The target is a type II toxin-antitoxin system RelE/ParE family toxin from Chromatiaceae.

Target sequence: MCCAVFHYRLLFQINKASHTWPHEPSSLLHDAAETELDQAVAYYESCRQGLGIELADEVYRSVSLAMAFPEAGSPCSMNTRRLLVRRFPFGVIYRVKGQIVQVVAVSDLRRRPGYWCDRLM

Starting binder sequence: MSQEQKDQLAFPKLIFLLHVIGVYAGKINEIAALPPEERSPEDMELVRQIREEIRKIKRKLEKLKPKLGVNDERMKRYYQMALEVIEEIEEIFA

Modelled complex:
Amino acid sequence: MCCAVFHYRLLFQINKASHTWPHEPSSLLHDAAETELDQAVAYYESCRQGLGIELADEVYRSVSLAMAFPEAGSPCSMNTRRLLVRRFPFGVIYRVKGQIVQVVAVSDLRRRPGYWCDRLM
Amino acid sequence: MSQEQKDQLAFPKLIFLLHVIGVYAGKINEIAALPPEERSPEDMELVRQIREEIRKIKRKLEKLKPKLGVNDERMKRYYQMALEVIEEIEEIFA
Repeated sequence: MCCAVFHYRLLFQINKASHTWPHEPSSLLHDAAETELDQAVAYYESCRQGLGIELADEVYRSVSLAMAFPEAGSPCSMNTRRLLVRRFPFGVIYRVKGQIVQVVAVSDLRRRPGYWCDRLM
Repeated sequence: MSQEQKDQLAFPKLIFLLHVIGVYAGKINEIAALPPEERSPEDMELVRQIREEIRKIKRKLEKLKPKLGVNDERMKRYYQMALEVIEEIEEIFA
């Protein structure tokens, strides 16, 4: 019962590390991350009908985990964290802005780590 | 992505957005339950951020509406529920 409430206190520590960003409204999925998800879905649908939908479900599950437990992901550069997507070679790259999670990339793990850094400017 | 592939994503995306709306509603309700004098500036900034995110979600739901199956009453019910919760969030600190 009280464990869910105390996740609010853990977000307090992450919030202290936040930086001033350009006056950009917060978004759960950055436009580039949403584009990456759409591209990945299209690729896996070309491999087998329904496989891209399975990928999308696993990505959404990882995003939901990041929202519930923002410290669950492994630390990355520029105050981001990474959660692995189950069954697929992807990661959800996210940051905590204030008390809101923002997904900055749906990353194919075969790409160079940190390619998303320009999205944090 | 083809239009047909985008239509295949409509139900998973609707369910995901409904979950996100529920999380935001919970956070706002926790703050609303506090006496006004106990609400910190950080609490009120969170309310502002959530209202902004809810506006974005509302626009995404509007784009999803034409893609929802006309023969699936469950999808229609979930869509309507999402709109009702959004309306409540928009009004609670209006």

All structures and outcomes here are computed predictions, and none is measured.

## P12V

P12, in the binder's first helix, only grazes target I53, D57 and Y60. Is the P12V variant's predicted binding stronger or weaker?

Stronger. V12 packs against Y60, the binder shifts, and its K13 gains a salt bridge to target D38. Valine probably helps by adding nonpolar contact while restoring the backbone NH that proline lacks. This becomes the working design, the base for further mutations.

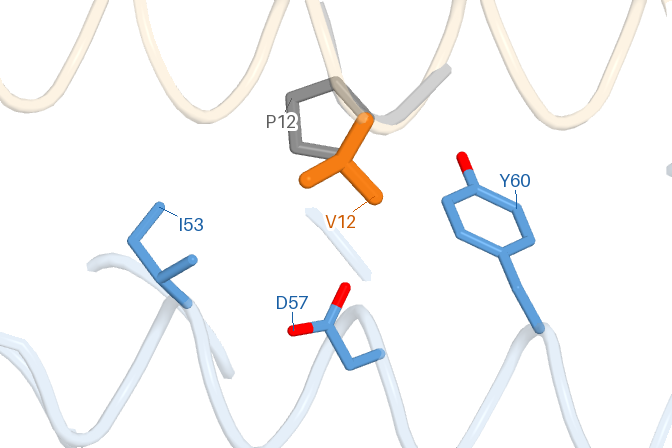
P12V near target I53, D57 and Y60, with the old side chain gray, the new one orange and target residues blue. In every panel, a dashed line is a polar contact in that particular model; some don't hold up in repeat predictions, and the text doesn't count them.

## F16R/E62R/E84D

Binder F16 rests against target L28, L29, Y60 and V63, while E62 and E84 make no lasting contact. How would you describe the predicted impact of F16R/E62R/E84D on binding?

Strongly negative. No reliable binding arrangement emerges. Putting a charge in a hydrophobic patch makes F16R the natural suspect, but the mutations are not tested separately.

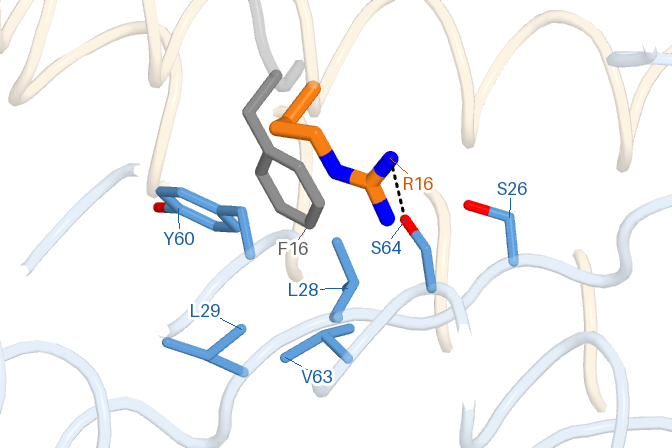
F16R with target L28, L29, Y60 and V63.

## Y24R

Binder Y24, in the first helix, leans on target I100. Does Y24R do anything to predicted binding?

Yes, it weakens it sharply, and the binder's placement becomes uncertain. A flexible, charged arginine is probably a poor substitute for a ring against this nonpolar surface.

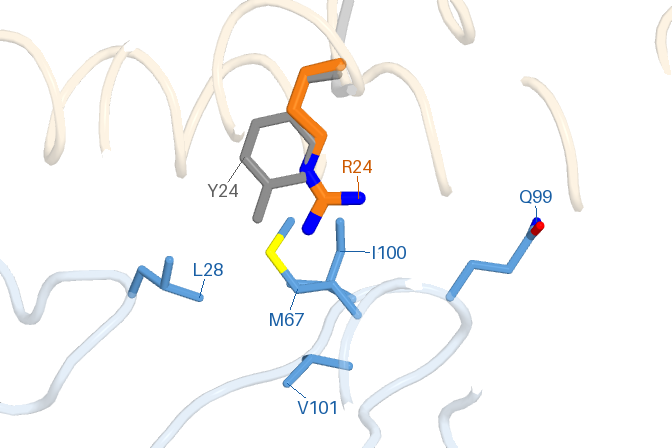
Y24R, overlaid on the earlier pose, near target M67 and I100.

## K13E

Binder K13 forms salt bridges with target E34 and D38 and lies against Y60. If the working design acquires K13E, which way does predicted binding move?

Far downward, with no dependable complex. Reversing the charge likely turns attraction to these acidic residues into repulsion.

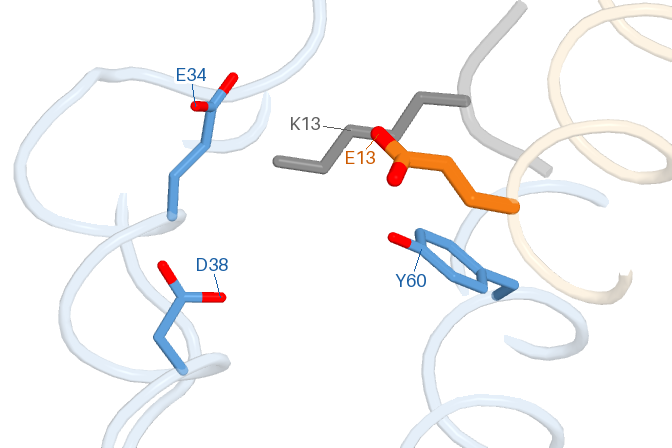
K13E with target E34, D38 and Y60.

## V12Q

Binder V12 sits against target Y60. In predicted binding, is V12Q an improvement or a regression?

A regression, and the model cannot place the binder with confidence. A polar amide probably suits the spot beside this aromatic ring less well than valine does.

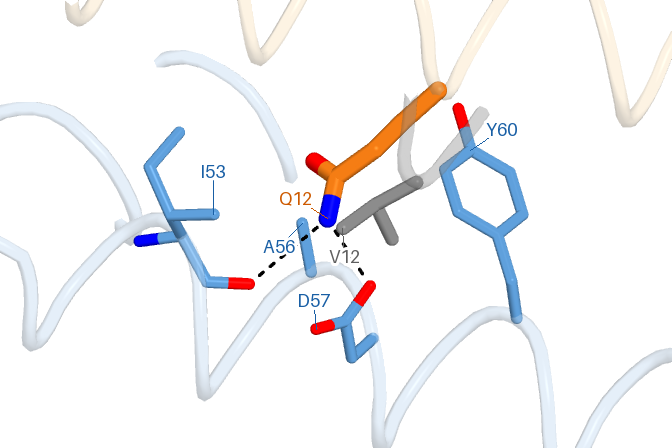
V12Q with target I53, A56, D57 and Y60.

## R59K

R59, in the binder's second helix, just brushes target E24. Would you expect the R59K variant to bind more strongly or more weakly?

Neither; about equally. The binder shifts and K59 finds no regular partner, suggesting that the arginine contributes little. The working design keeps R59.

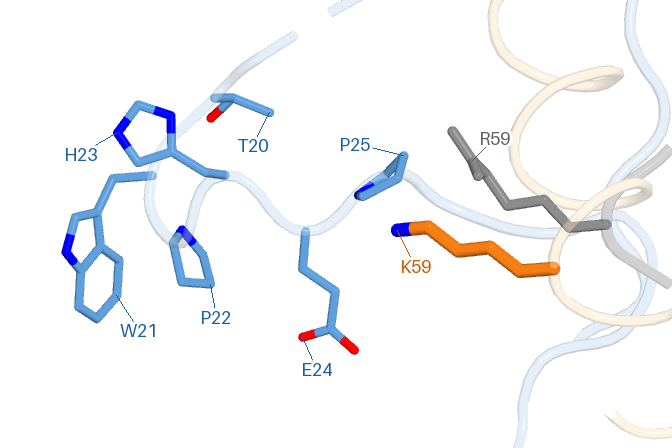
R59K near the target stretch from T20 to P25.

## F16Y/R59K/K60Q

Binder F16 covers target L28, L29, Y60 and V63, R59 skims E24, and K60 forms a salt bridge with E34. What impact is F16Y/R59K/K60Q predicted to have on binding?

A very negative one, leaving no trustworthy pose. Since R59K alone is neutral, suspicion falls on the hydroxyl added to a hydrophobic patch, the removal of K60's charge, or both.

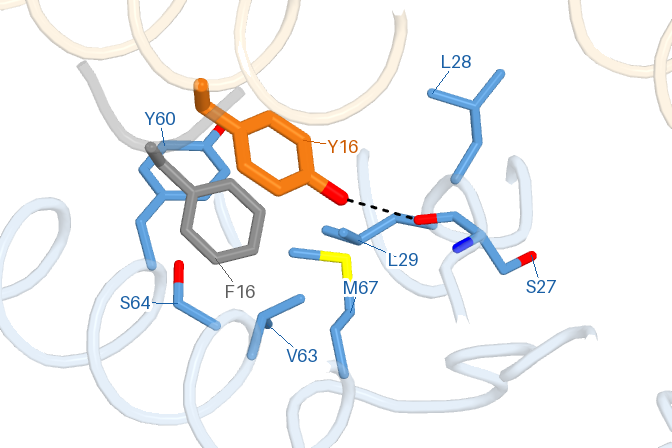
F16Y with target L28, L29, Y60 and V63.

## R59N

Binder R59 again starts from its faint contact with target E24. Does R59N change predicted binding at all?

Not really. The pose moves, and N59 makes no persistent contact. Even the positive charge seems dispensable here, though R59 stays.

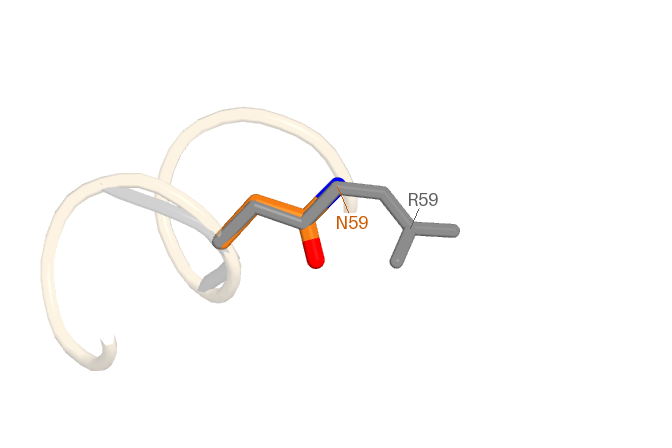
R59N, with the old binder overlaid on the new pose and no target residue near enough to draw.

## L9M

L9, in the binder's first helix, packs against target V41 and I53. With L9M, in which direction is binding expected to move?

Downward. M9 keeps both partners and reaches A56, but the binder shifts and its K13 leaves target Y60. Methionine's flexibility may cost more than the extra reach earns.

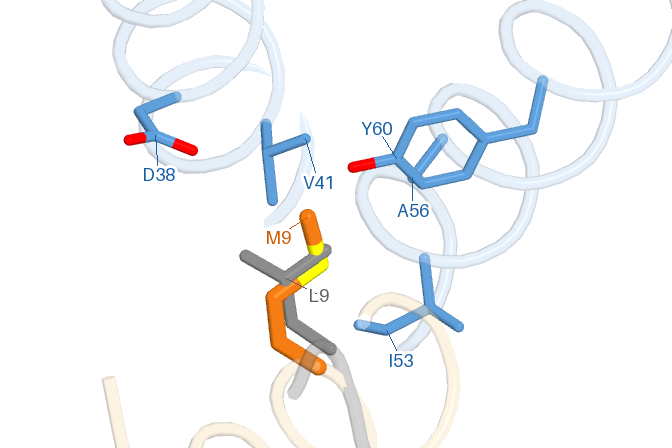
L9M with target V41, I53, A56 and Y60.

## K13M

Binder K13 pairs with target E34 and D38 and touches Y60. Is K13M a predicted improvement on the working design, or a regression?

A large regression, with no convincing pose. Methionine is similarly long but uncharged. Together with K13E, this suggests that the positive charge itself matters.

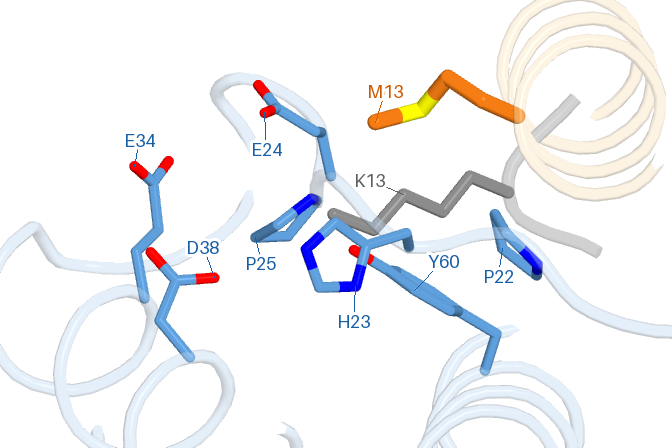
K13M with target E34, D38 and Y60.

## L9W

Binder L9 contacts target V41 and I53. Which word fits the L9W variant's predicted binding, stronger or weaker?

Stronger, by a wide margin. W9 keeps those contacts, extends to L37, A56 and Y60, and hydrogen bonds to D38. The rigid indole seems to fill a hollow that leucine and methionine cannot, while offering its NH to the acid.

As the binder resettles, its V12 gains target I53, and Q5 and E42 gain hydrogen bonds to target E45 and Q99, respectively. Binder K13 gives up E34 and Y60, and Y24 leaves I100. L9W joins the working design.

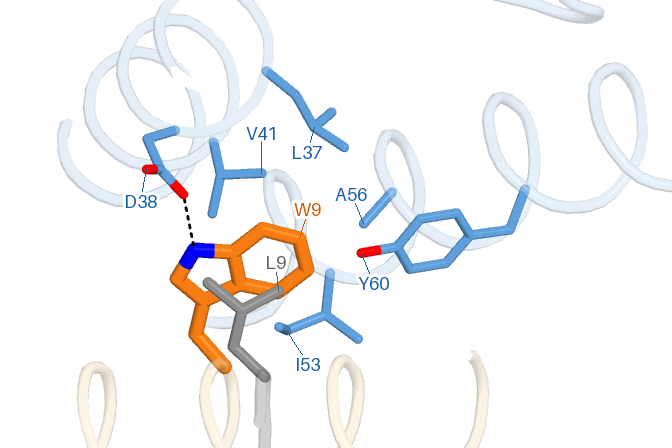
L9W with target L37, D38, V41, I53, A56 and Y60.

## K56A

K56, in the binder's second helix, lies against target loop residues S26 and S27 and hydrogen bonds to the S26 backbone. How would you describe the expected effect of K56A on binding?

Positive. A56 touches only S27, but binder Q49 gains a hydrogen bond to the target K97 backbone, and R59 meets P25. A small side chain may let the helix settle more comfortably against the target's loops. K56A is carried forward.

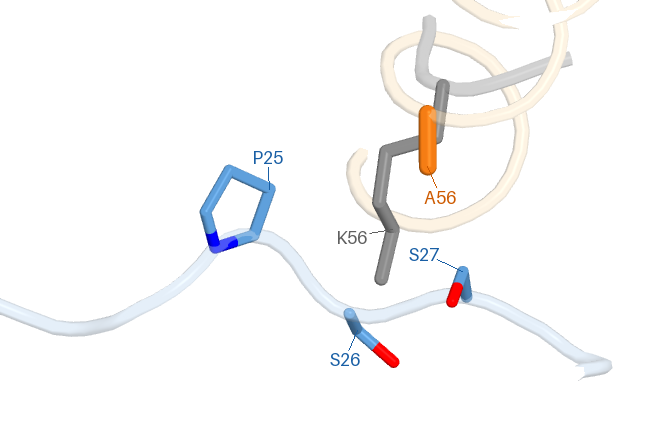
K56A with target P25, S26 and S27.

## W9I

Binder W9 spans target L37, V41, I53, A56 and Y60 and hydrogen bonds to D38. Does W9I make any difference to predicted binding?

Yes, it weakens it greatly. I9 retains only V41 and I53, and the shifted binder loses Q5's hydrogen bond to the target E45 backbone. Hydrophobicity alone appears insufficient without tryptophan's breadth and hydrogen bond.

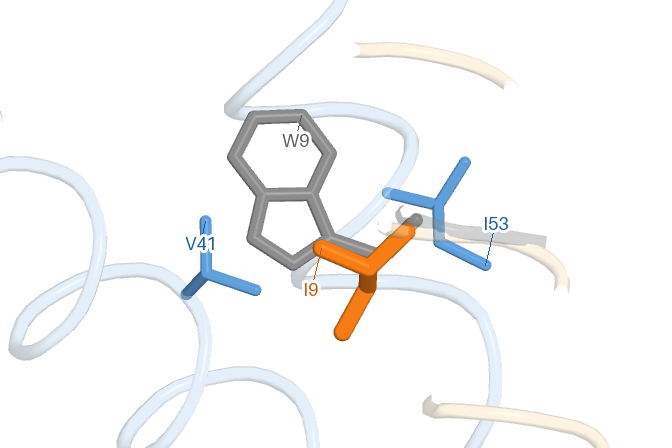
W9I near target V41 and I53, with the old binder overlaid on the new pose.

## I15Q/E53Q/V85L

Binder E53 touches target S26, S27 and I100 and hydrogen bonds to S26 and the L28 backbone. I15 and V85 have no regular target contact. If the working design takes on I15Q/E53Q/V85L, where does predicted binding go?

Upward. In a shifted pose, Q53 hydrogen bonds to the backbones of S26 and L28 and stays against I100, while Q15 and L85 still lack steady partners. An amide can both donate and accept hydrogen bonds, which may suit this loop, but no mutation can be credited alone. All three are kept.

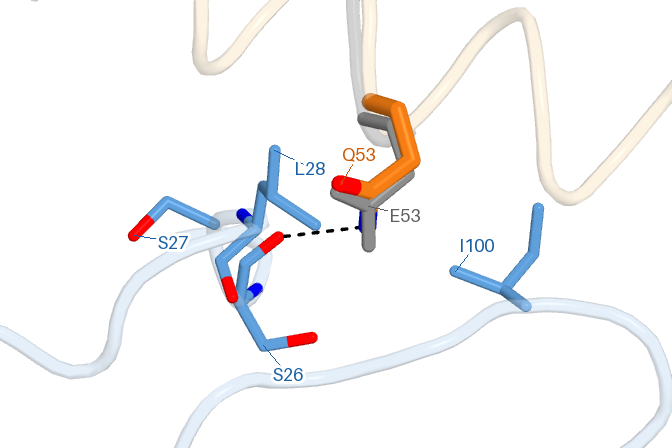
E53Q with target S26, S27, L28 and I100.

## V23I

V23, in the binder's first helix, rests on target M67. For predicted binding, is V23I a step forward or back?

Neither; it performs on par. I23 meets the same methionine, so the extra carbon apparently adds little. The working design retains V23.

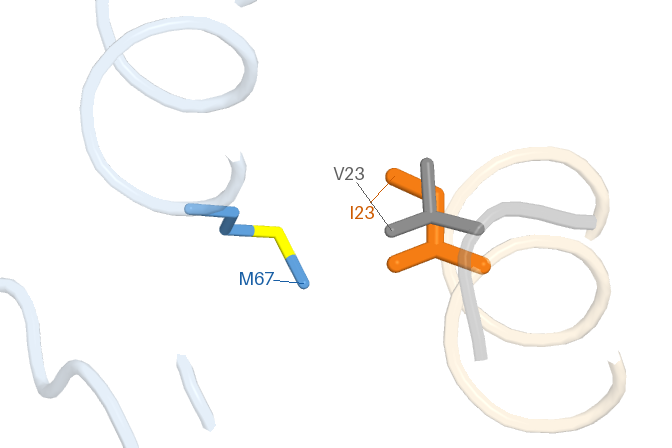
V23I with target M67.

## R59K in a changed setting

Binder R59 now forms a salt bridge with target E24 and packs against P25. Is the R59K variant's modelled binding stronger or weaker this time?

About equal. K59 holds neither contact, which suggests that these interactions, perhaps being exposed to water, are worth little. R59 remains.

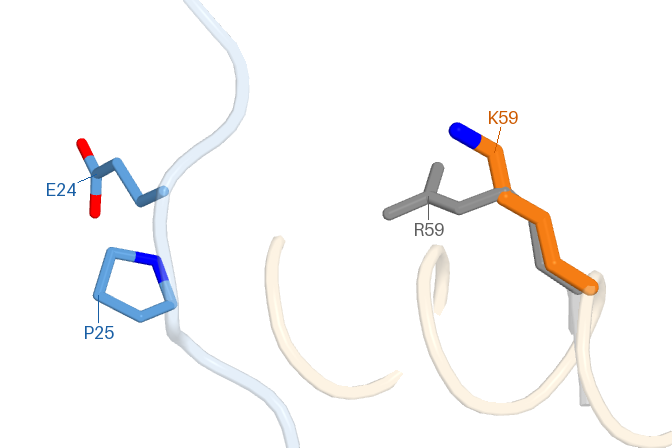
R59K with target E24 and P25.

## V12F

Binder V12 now touches target I53 and Y60. What is the predicted impact of V12F on binding?

Negligible. F12 adds contacts with A56 and D57, while binder R59 loses target P25. The contacts alone do not explain why the larger ring brings no gain. V12 stays.

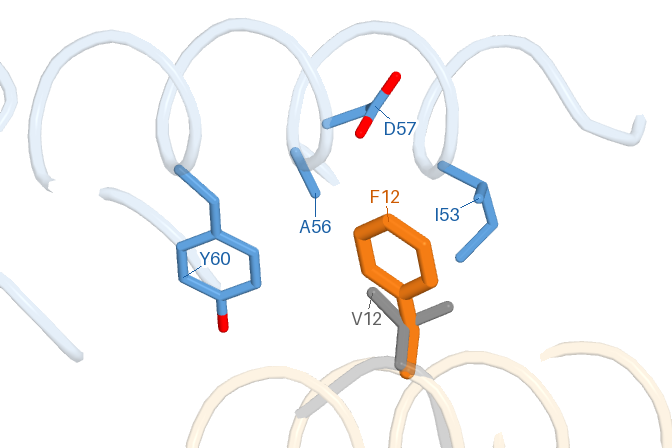
V12F with target I53, A56, D57 and Y60.

## The resulting design

The best design overall carries L9W/P12V/I15Q/E53Q/K56A/V85L. It has a confidently modelled interface and is predicted to bind far better than the starting binder.

Final sequence: MSQEQKDQWAFVKLQFLLHVIGVYAGKINEIAALPPEERSPEDMELVRQIREQIRAIKRKLEKLKPKLGVNDERMKRYYQMALELIEEIEEIFA

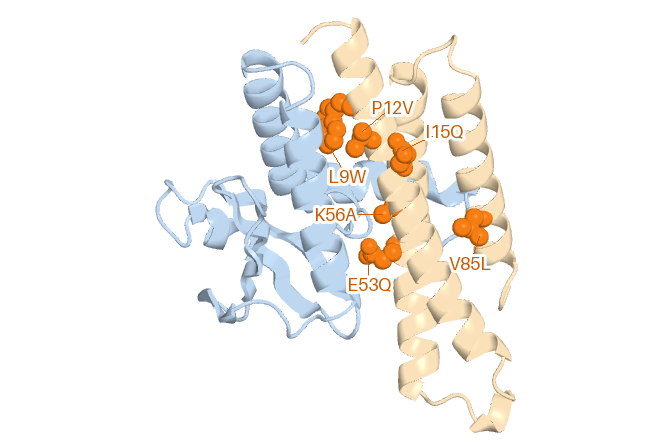
The final complex, with the target pale blue, the binder pale orange and side chains that differ from the start as orange spheres.

## What this target wants

Along the binder's first helix, the predictions favor tryptophan at 9, bridging the target's hydrophobic surface and D38, and a nonpolar residue at 12, where valine is enough. They favor lysine at 13, facing target D38, and Y24 beside V23 or I23, against target M67. F16 is worth retaining on target L28, Y60 and V63, although it is only ever changed alongside other residues.

On the second helix, they favor a small residue at 56 against the target loop. Q53, bonded to that loop's backbone, and K60, paired with target E34, belong to the best design but are never tested singly. Position 59 tolerates arginine, lysine or asparagine.

The predictions argue against smaller aliphatic residues or methionine at 9, proline or glutamine at 12, loss of the positive charge at 13, and arginine at 24. Extra contacts alone do not guarantee stronger predicted binding.